Q: The target is a DUF2007 domain-containing protein from Bacillota, possibly just one domain of it. Its sequence is: MRKLQTQDIFNTFRIIKKANLKEEIKPIIKMAGSGELNIEDVGIEGILGVIEIMTESKAEQAIYEVLSGPFEMDPAKIRHMDLIELAANLETLSKENDLKRFFTLLAGLLSKK

The starting binder is a nanobody, numbered sequentially along its chain: QVQLQESGGGLVQPGGSLRLSCAASGRTDDYNLASWFRQAPGKEREFVAVALKAKGATFYADSVQGRFTVSRDDAKNTVYLQMNSLKPEDTAVYYCAIDNFSGSGGSSRYWGQGTQVTVSS

The two are predicted to dock like this:
């Protein structure tokens, strides 16, 4: 696992566009950037639940692709990770990075054409 | 073990309003998501709105944004959907759902039986 880098912002943006999920994801990303949607208050499972509900379960592959960078893993390996292990890895990523800033920058990209 | 009872559906003219309620009974203390879905005849069920327990955050489908408001009254274990500026396209059976996406017991979801909303002249 590595820290988030500038490439992860652009890769995430491209993955969201390719999956045609921009409109479903944008409100979630904006609230994550503002800190209103955060792990301490909602939990990893709550965040994943909102994404699953709003995208009607269409975001799964995109999530694996986004995480493949910082997790330094193939998306297929992430697909087979159980939920407890996934939540633990996401908590580690959250503690080691400024996720509010990451999502603020990502929200800026999603707000452009 | 959890039962959901929806109410407030009915027949309304275009431009009108309805308020749906979804009363939950049983072990509901730890659900973190409450949502509304709808299904029109011959179509797949689609997402309408979701309310998170934390901070009162709400999210909506594009088709209802600005017209519908989801809310929760946790003291009454009730979820509401205020529907304003109703259109014929909003005609559907509306379902409420509650979810517990905590890691301690896996995920669970409970559905209501649905309430019919008909928007017609």
């Amino acid at each position: 696992m590595r820290k988030l880098q500038t490439q992860d912002i652009f890769n995430t943006f491209r993955i969201i566009k390719k999956a045609n999920l921009k409109e479903e994801i944008k409100p979630i990303i904006k609230m994550a950037g503002s800190g209103e949607l955060n792990i301490e208050d909602v939990g990893i499972e709550g965040i994943l639940g909102v994404i699953e509900i709003m995208t009607e379960s269409k975001a799964e592959q995109a999530i694996y692709e986004v995480l493949s960078g910082p997790f330094e893993m193939d998306p297929a390996k992430i697909r087979h990770m159980d939920l407890i292990e996934l939540a633990a890895n996401l908590e580690t990523l959250s503690k080691e990075n400024d996720l509010k800033r990451f999502f603020t920058l990502l929200a800026g990209l999603l707000s452009k054409k | 073990q959890v039962q959901l009872q929806e109410s407030g559906g009915g027949l309304v003219q275009p431009g009108g309003s309805l308020r749906l309620s979804c009363a939950a009974s049983g072990r509901t203390d730890d659900y973190n998501l409450a949502s509304w879905f709808r299904q029109a005849p011959g179509k797949e069920r689609e997402f309408v709105a979701v309310a998170l327990k934390a901070k009162g955050a709400t999210f909506y489908a594009d088709s209802v944004q600005g017209r519908f408001t989801v809310s929760r009254d946790d003291a009454k274990n009730t979820v509401y959907l205020q529907m304003n500026s109703l259109k014929p396209e909003d005609t559907a059976v509306y379902y409420c759902a509650i979810d517990n996406f905590s890691g301690s017991g896996g995920s669970s979801r409970y559905w209501g039986q649905g309430t019919q909303v008909t928007v017609s002249s």

What is the site like?

A: It is mostly helical, with adjoining loops. The target's I28, M31, L37, V42, V50, I53 and M54 offer hydrophobic surface, alongside acidic D41, E45 and E56. Every structure and binding outcome here is a computational prediction, not a measurement. Each trial is compared with the reference, the best design so far.

Q: Trial 1 is S102L in CDR3, where the serine only grazes the target's E45. What happens?

A: It comes out ahead in the prediction and becomes the reference. L102 rests against the target's E45 and L48, and binder F101 also reaches L48. Leucine probably covers nonpolar surface that serine is too small to use.

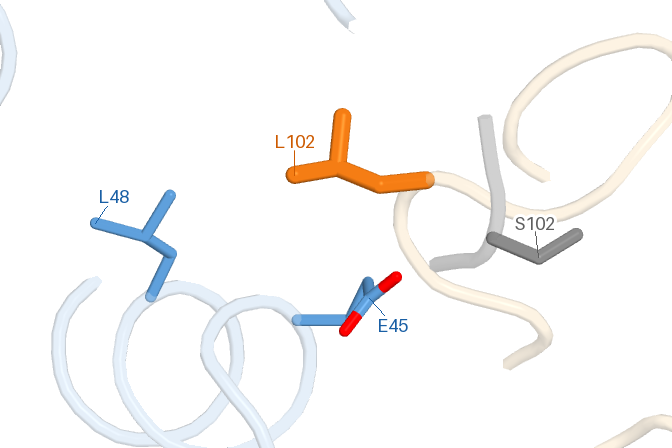
S102L beside the target's E45 and L48, with the old side chain gray, the new one orange and target residues blue. Each close-up shows one of several predicted models, with close polar atoms joined by dashes; a bond that most other predictions lack is treated as absent in the text.

Q: Next door, binder G103 now has no consistent contact with the target. How does G103S do?

A: The prediction puts it behind, so glycine stays. Serine finds no lasting partner either, and the contacts don't explain the loss. The loop may need glycine's backbone freedom.

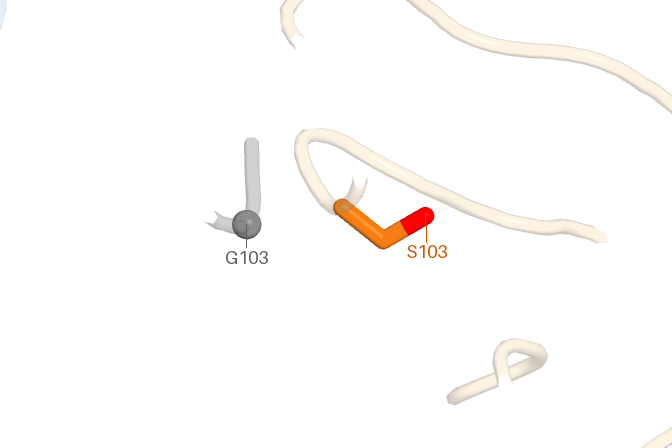
G103S, with no target residue near enough to draw.

Q: What about L33Y in CDR1, where leucine lies against the target's G49 and I53?

A: It comes out about level, and the reference keeps leucine. Tyrosine touches the same residues. Binder F37 and R45 gain contact with the target's E56, the latter through a salt bridge, while binder L52 loses the target's V42. The larger ring seems to fit without adding a net benefit.

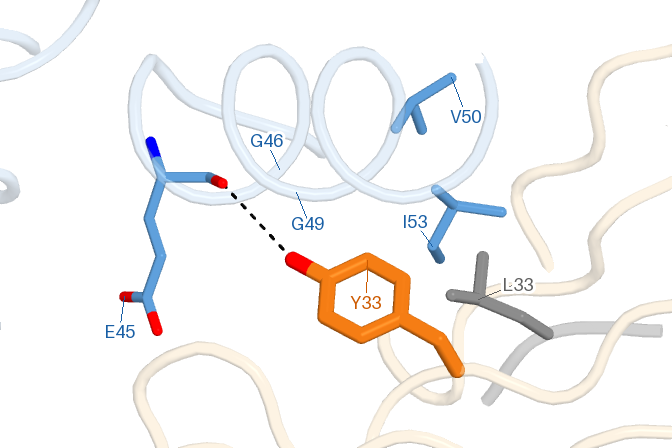
L33Y with the target's G49, V50 and I53.

Q: In CDR2, A57 just brushes the target's V42. What does A57Y do?

A: This edit comes out ahead and is carried forward. Y57 lies against the target's L37 and V42 and hydrogen bonds to the backbone of N38. Elsewhere, binder F47 gains a backbone hydrogen bond to the target's E56, and binder L102 trades L48 for L86. Tyrosine likely suits this spot by pairing a ring for hydrophobic surface with a hydroxyl for the polar loop backbone.

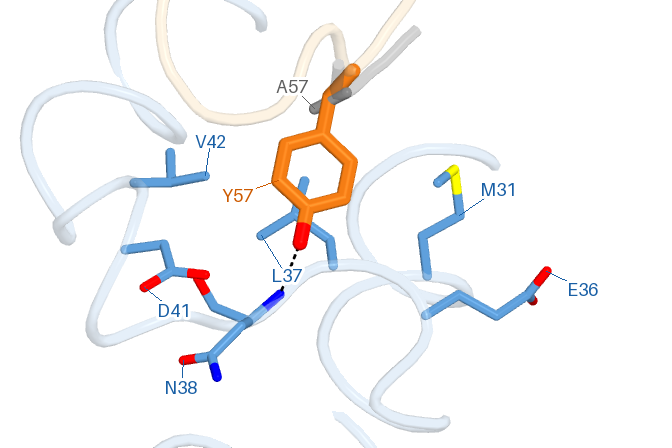
A57Y among the target's L37, N38, D41 and V42.

Q: Binder V50, also in CDR2, sits against the target's I53. How does V50L fare?

A: It falls behind in the prediction, and valine stays. Leucine touches the target's V50 as well as I53, and binder R45 forms a salt bridge with E56. However, binder S35 loses I53 and binder L102 loses L86. The longer side chain may disturb how its neighbours sit.

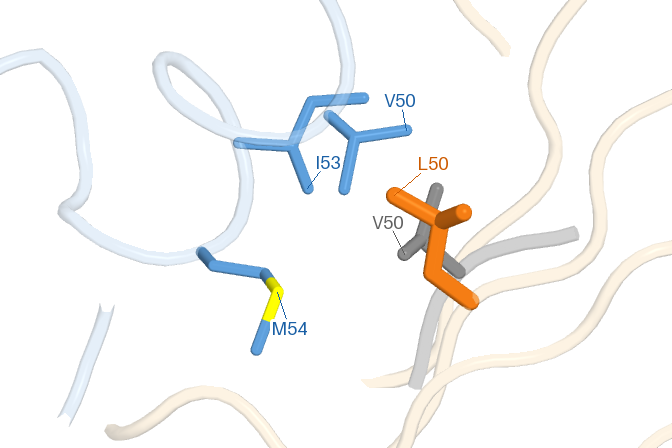
V50L facing the target's V50, I53 and M54.

Q: And R109F in CDR3, where arginine has only a glancing contact with the target's I53?

A: It comes out far behind and is dropped. Phenylalanine does settle against I53, so the contacts don't account for the result. Arginine may matter for the loop's shape, or for its positive charge near an acidic surface.

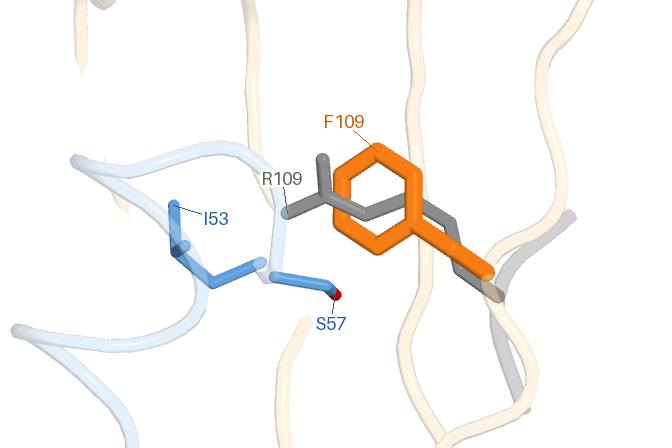
R109F near the target's I53 and S57, with the old binder laid onto the new pose.

Q: Back in CDR2, L52 contacts the target's V42 and V50. What comes of L52F?

A: The prediction places it ahead, making it the new reference. F52 keeps those contacts and adds the target's I28, L37 and G46. Binder L33 and V50 now reach the target's V50, and binder Y57 hydrogen bonds to D41, although binder K55 loses its salt bridge and S35 loses I53. The ring probably fills a hydrophobic hollow that leucine only partly occupies.

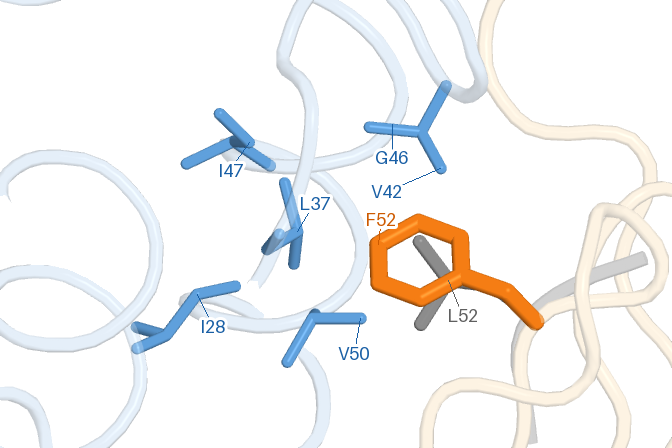
L52F among the target's I28, L37, V42, G46 and V50.

Q: Trial 8 is F52L/Y57D/R109M. F52 occupies that hollow, Y57 engages the target's L37, N38, D41 and V42, and R109 grazes I53. What is the result?

A: It lands far behind, so the reference stands. No reliable binding arrangement emerges, leaving no new contacts to read. Removing both rings and placing an acid near the target's D41 could each hurt, but the trial cannot apportion blame.

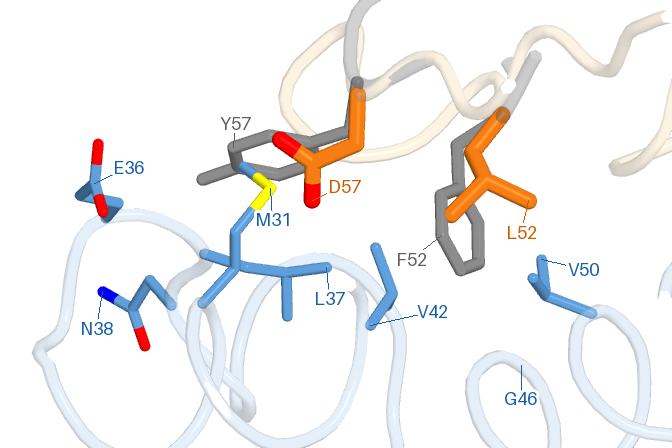
F52L and Y57D near the target's L37, N38, V42 and V50, with the variant laid onto the earlier design's pose.

Q: Binder S35, by CDR1, makes only slight contact with the target's I53. How about S35Q?

A: This one comes out far behind and is discarded. The prediction cannot place the binder with confidence. Glutamine may be too long and polar for the space next to I53.

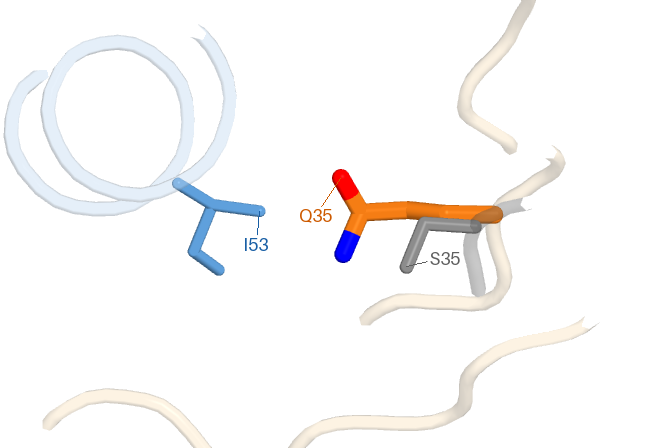
S35Q beside the target's I53.

Q: What does V50I/F52L/L102I give? Binder V50 touches the target's V50 and I53, F52 spans the hollow, and L102 meets the target's E45 and L86.

A: The combination trails far behind, and none of it is kept. Binder I50 retains valine's contacts, L52 reaches only the target's V42 and V50, and I102 shifts to L48. Binder L33 also loses the target's V50. Undoing L52F plausibly contributes, but neither isoleucine is tested alone.

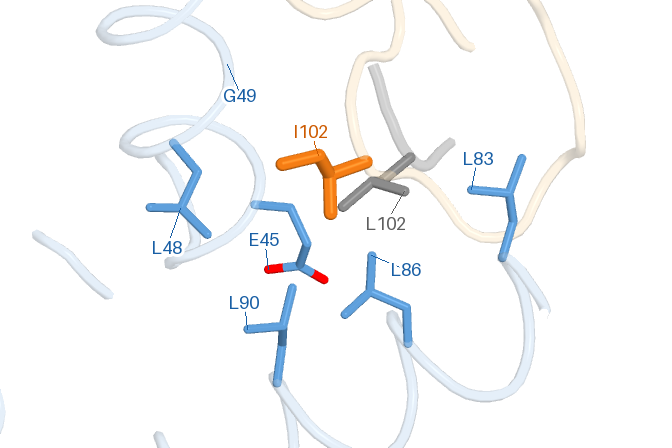
L102I with the target's E45, L48 and L86.

Q: Next is F52L/Y57A/S108T. Both rings touch the target's L37 and V42, among others, while S108 in CDR3 has no regular partner. Where does that land?

A: Far behind the reference, which is unchanged. Binder L52 keeps the target's V42, G46 and V50, but A57 scarcely reaches L37, and T108 finds no stable contact. Binder L33 and V50 lose the target's V50, and binder F59 loses P27. Reversing two earlier gains is the likely cause, though threonine's share is unknown.

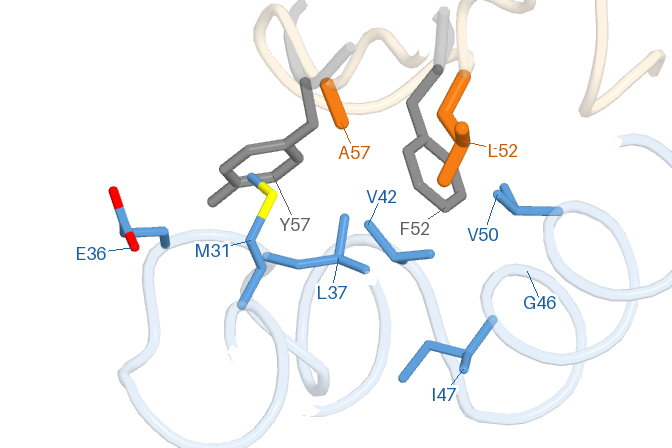
F52L and Y57A with the target's L37, V42, G46 and V50.

Q: Consider V50A/A54G/Y57F. Binder V50 rests on the target's V50 and I53, A54 touches D41, and Y57 has its ring contacts and hydrogen bonds to N38 and D41. How does it compare?

A: The prediction leaves it far behind, and it is set aside. There is no trustworthy model of the complex. Each edit trims something, including tyrosine's hydroxyl, so lost packing, a looser loop or lost hydrogen bonds could all be responsible.

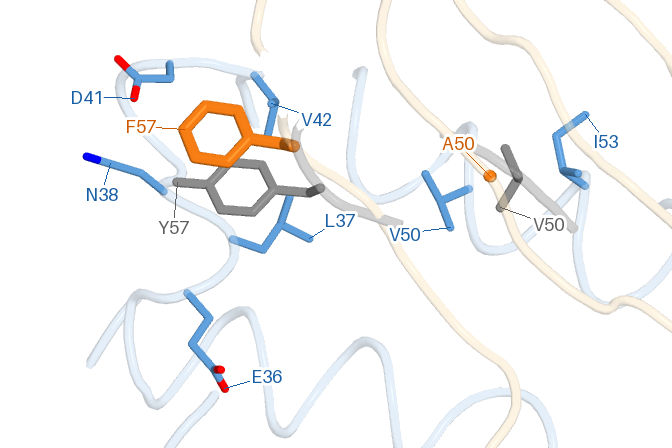
Y57F and V50A near the target's N38, D41, V50 and I53.

Q: D99 in CDR3 lightly touches the target's I53. What happens with D99F?

A: It comes out far behind, so aspartate remains. F99 contacts the target's G49, E52 and I53, and binder A54 gains V42. But binder V50 loses I53, and binder F47 loses both its packing and its backbone hydrogen bond with E56. The bulky ring may make its own contacts by displacing the binder's existing ones.

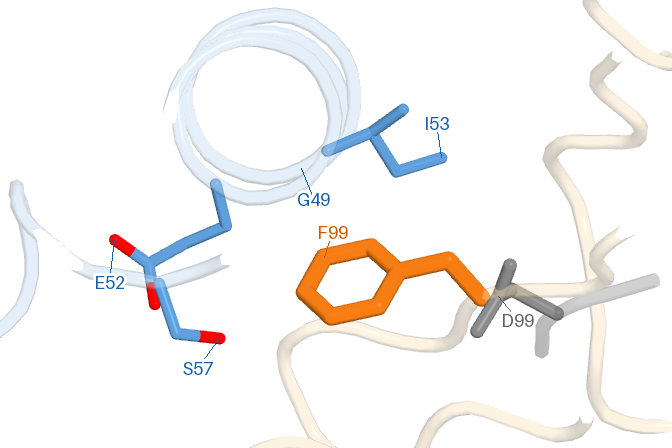
D99F with the target's G49, E52, I53 and S57.

Q: Trial 14 is V50T/Y57H/F59P. Binder V50 and Y57 have the contacts just described, and F59 in CDR2 covers the target's P27, I28, M31, L37, V50 and M54. What is the outcome?

A: It ends up far behind and is not kept, with the binder's placement left uncertain. Threonine and histidine bring polarity to hydrophobic contacts, while proline removes a ring and may distort the strand. Their effects cannot be separated.

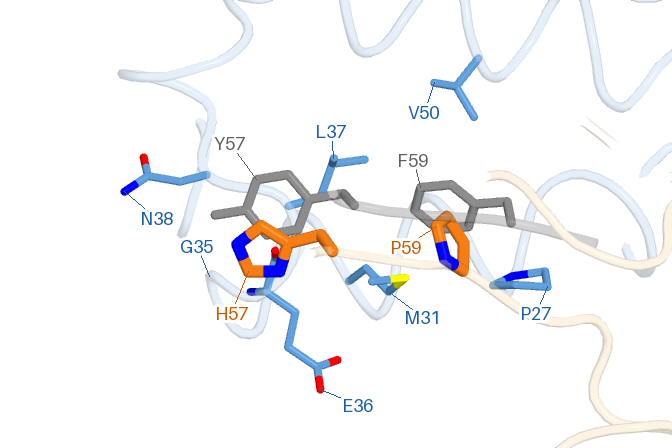
Y57H and F59P near the target's P27, M31, L37 and N38.

Q: What about F59Y alone, on that same hydrophobic patch?

A: It comes out far behind in the prediction, and phenylalanine stays. Y59 keeps the target's P27, I28, M31 and M54 but loses L37 and V50. Binder A54 and Y57 gain packing on V42 and N38 respectively, while binder F47 loses E56 and binder V50 loses I53. The patch probably accommodates a hydroxyl poorly, shifting the ring and the binder with it.

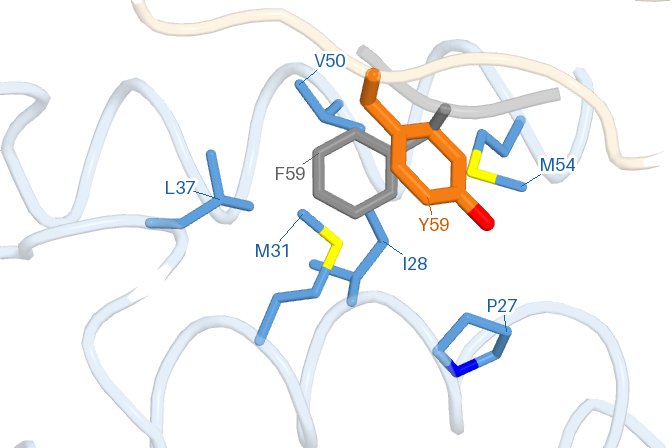
F59Y with the target's I28, M31, L37, V50 and M54.

Q: How does T28I/D99Q/F101N do? T28 in CDR1 has no persistent target contact, D99 grazes the target's I53, and F101 in CDR3 lies against E45, L48 and G49.

A: It comes out ahead and becomes the reference. Binder I28 stays out of steady contact, Q99 rests against the target's I53, and N101 touches E45 and hydrogen bonds to the backbone of G46. Binder N32 gains a hydrogen bond to the backbone of V42, S35 regains I53, and K55 recovers its salt bridge with D41, while L102 loses L86. Neutral amides may suit this acidic stretch, with glutamine slimmer than phenylalanine at 99, but no single edit can be credited.

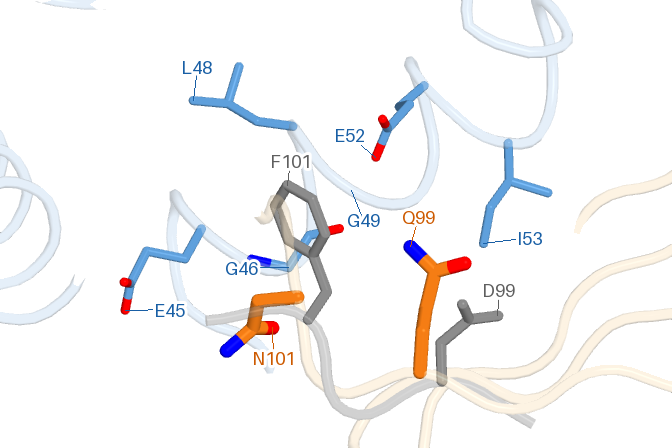
F101N and D99Q with the target's E45, G46, G49 and I53.

Q: Which design is best overall?

A: That one, carrying T28I/L52F/A57Y/D99Q/F101N/S102L. It comes out far ahead of the start in the prediction, with a confidently modelled interface. Its sequence is: QVQLQESGGGLVQPGGSLRLSCAASGRIDDYNLASWFRQAPGKEREFVAVAFKAKGYTFYADSVQGRFTVSRDDAKNTVYLQMNSLKPEDTAVYYCAIQNNLGSGGSSRYWGQGTQVTVSS

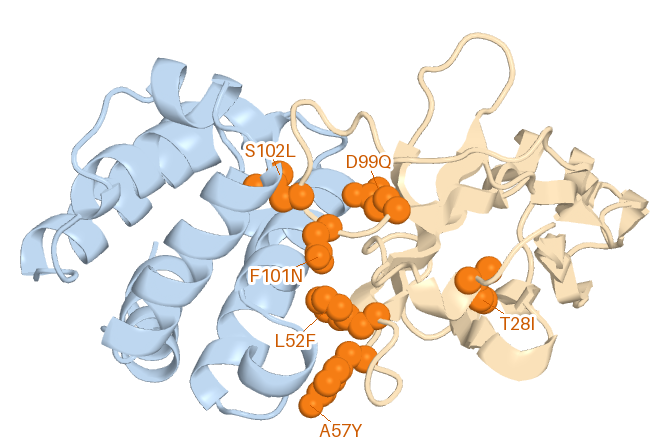
The whole final complex, with the target pale blue, the binder pale orange and side chains that differ from the start as orange spheres.

Q: So what does this target want from a binder?

A: The predictions favor a set of aromatic residues in CDR2. F52 and F59 put nonpolar rings on the surface around the target's I28, L37 and V50, while Y57 combines packing with hydrogen bonds to N38 and D41. Binder K55 supplies a positive charge for D41. Around the target's I53, the favored arrangement uses binder L33, a small S35, a compact V50 and framework F37 and F47, with tyrosine tolerated at 33.

In CDR3, the predictions favor leucine at 102, which ends up against the target's L48, E52 and I63, along with glycine at 103 and arginine at 109. Q99 and N101 are supported only as part of a group with binder I28.

They weigh against trimming the CDR2 rings, adding a hydroxyl at 59, enlarging 35 or 50, and placing phenylalanine at 99 or 109. New contacts alone are a poor guide, especially when they come at the expense of existing ones.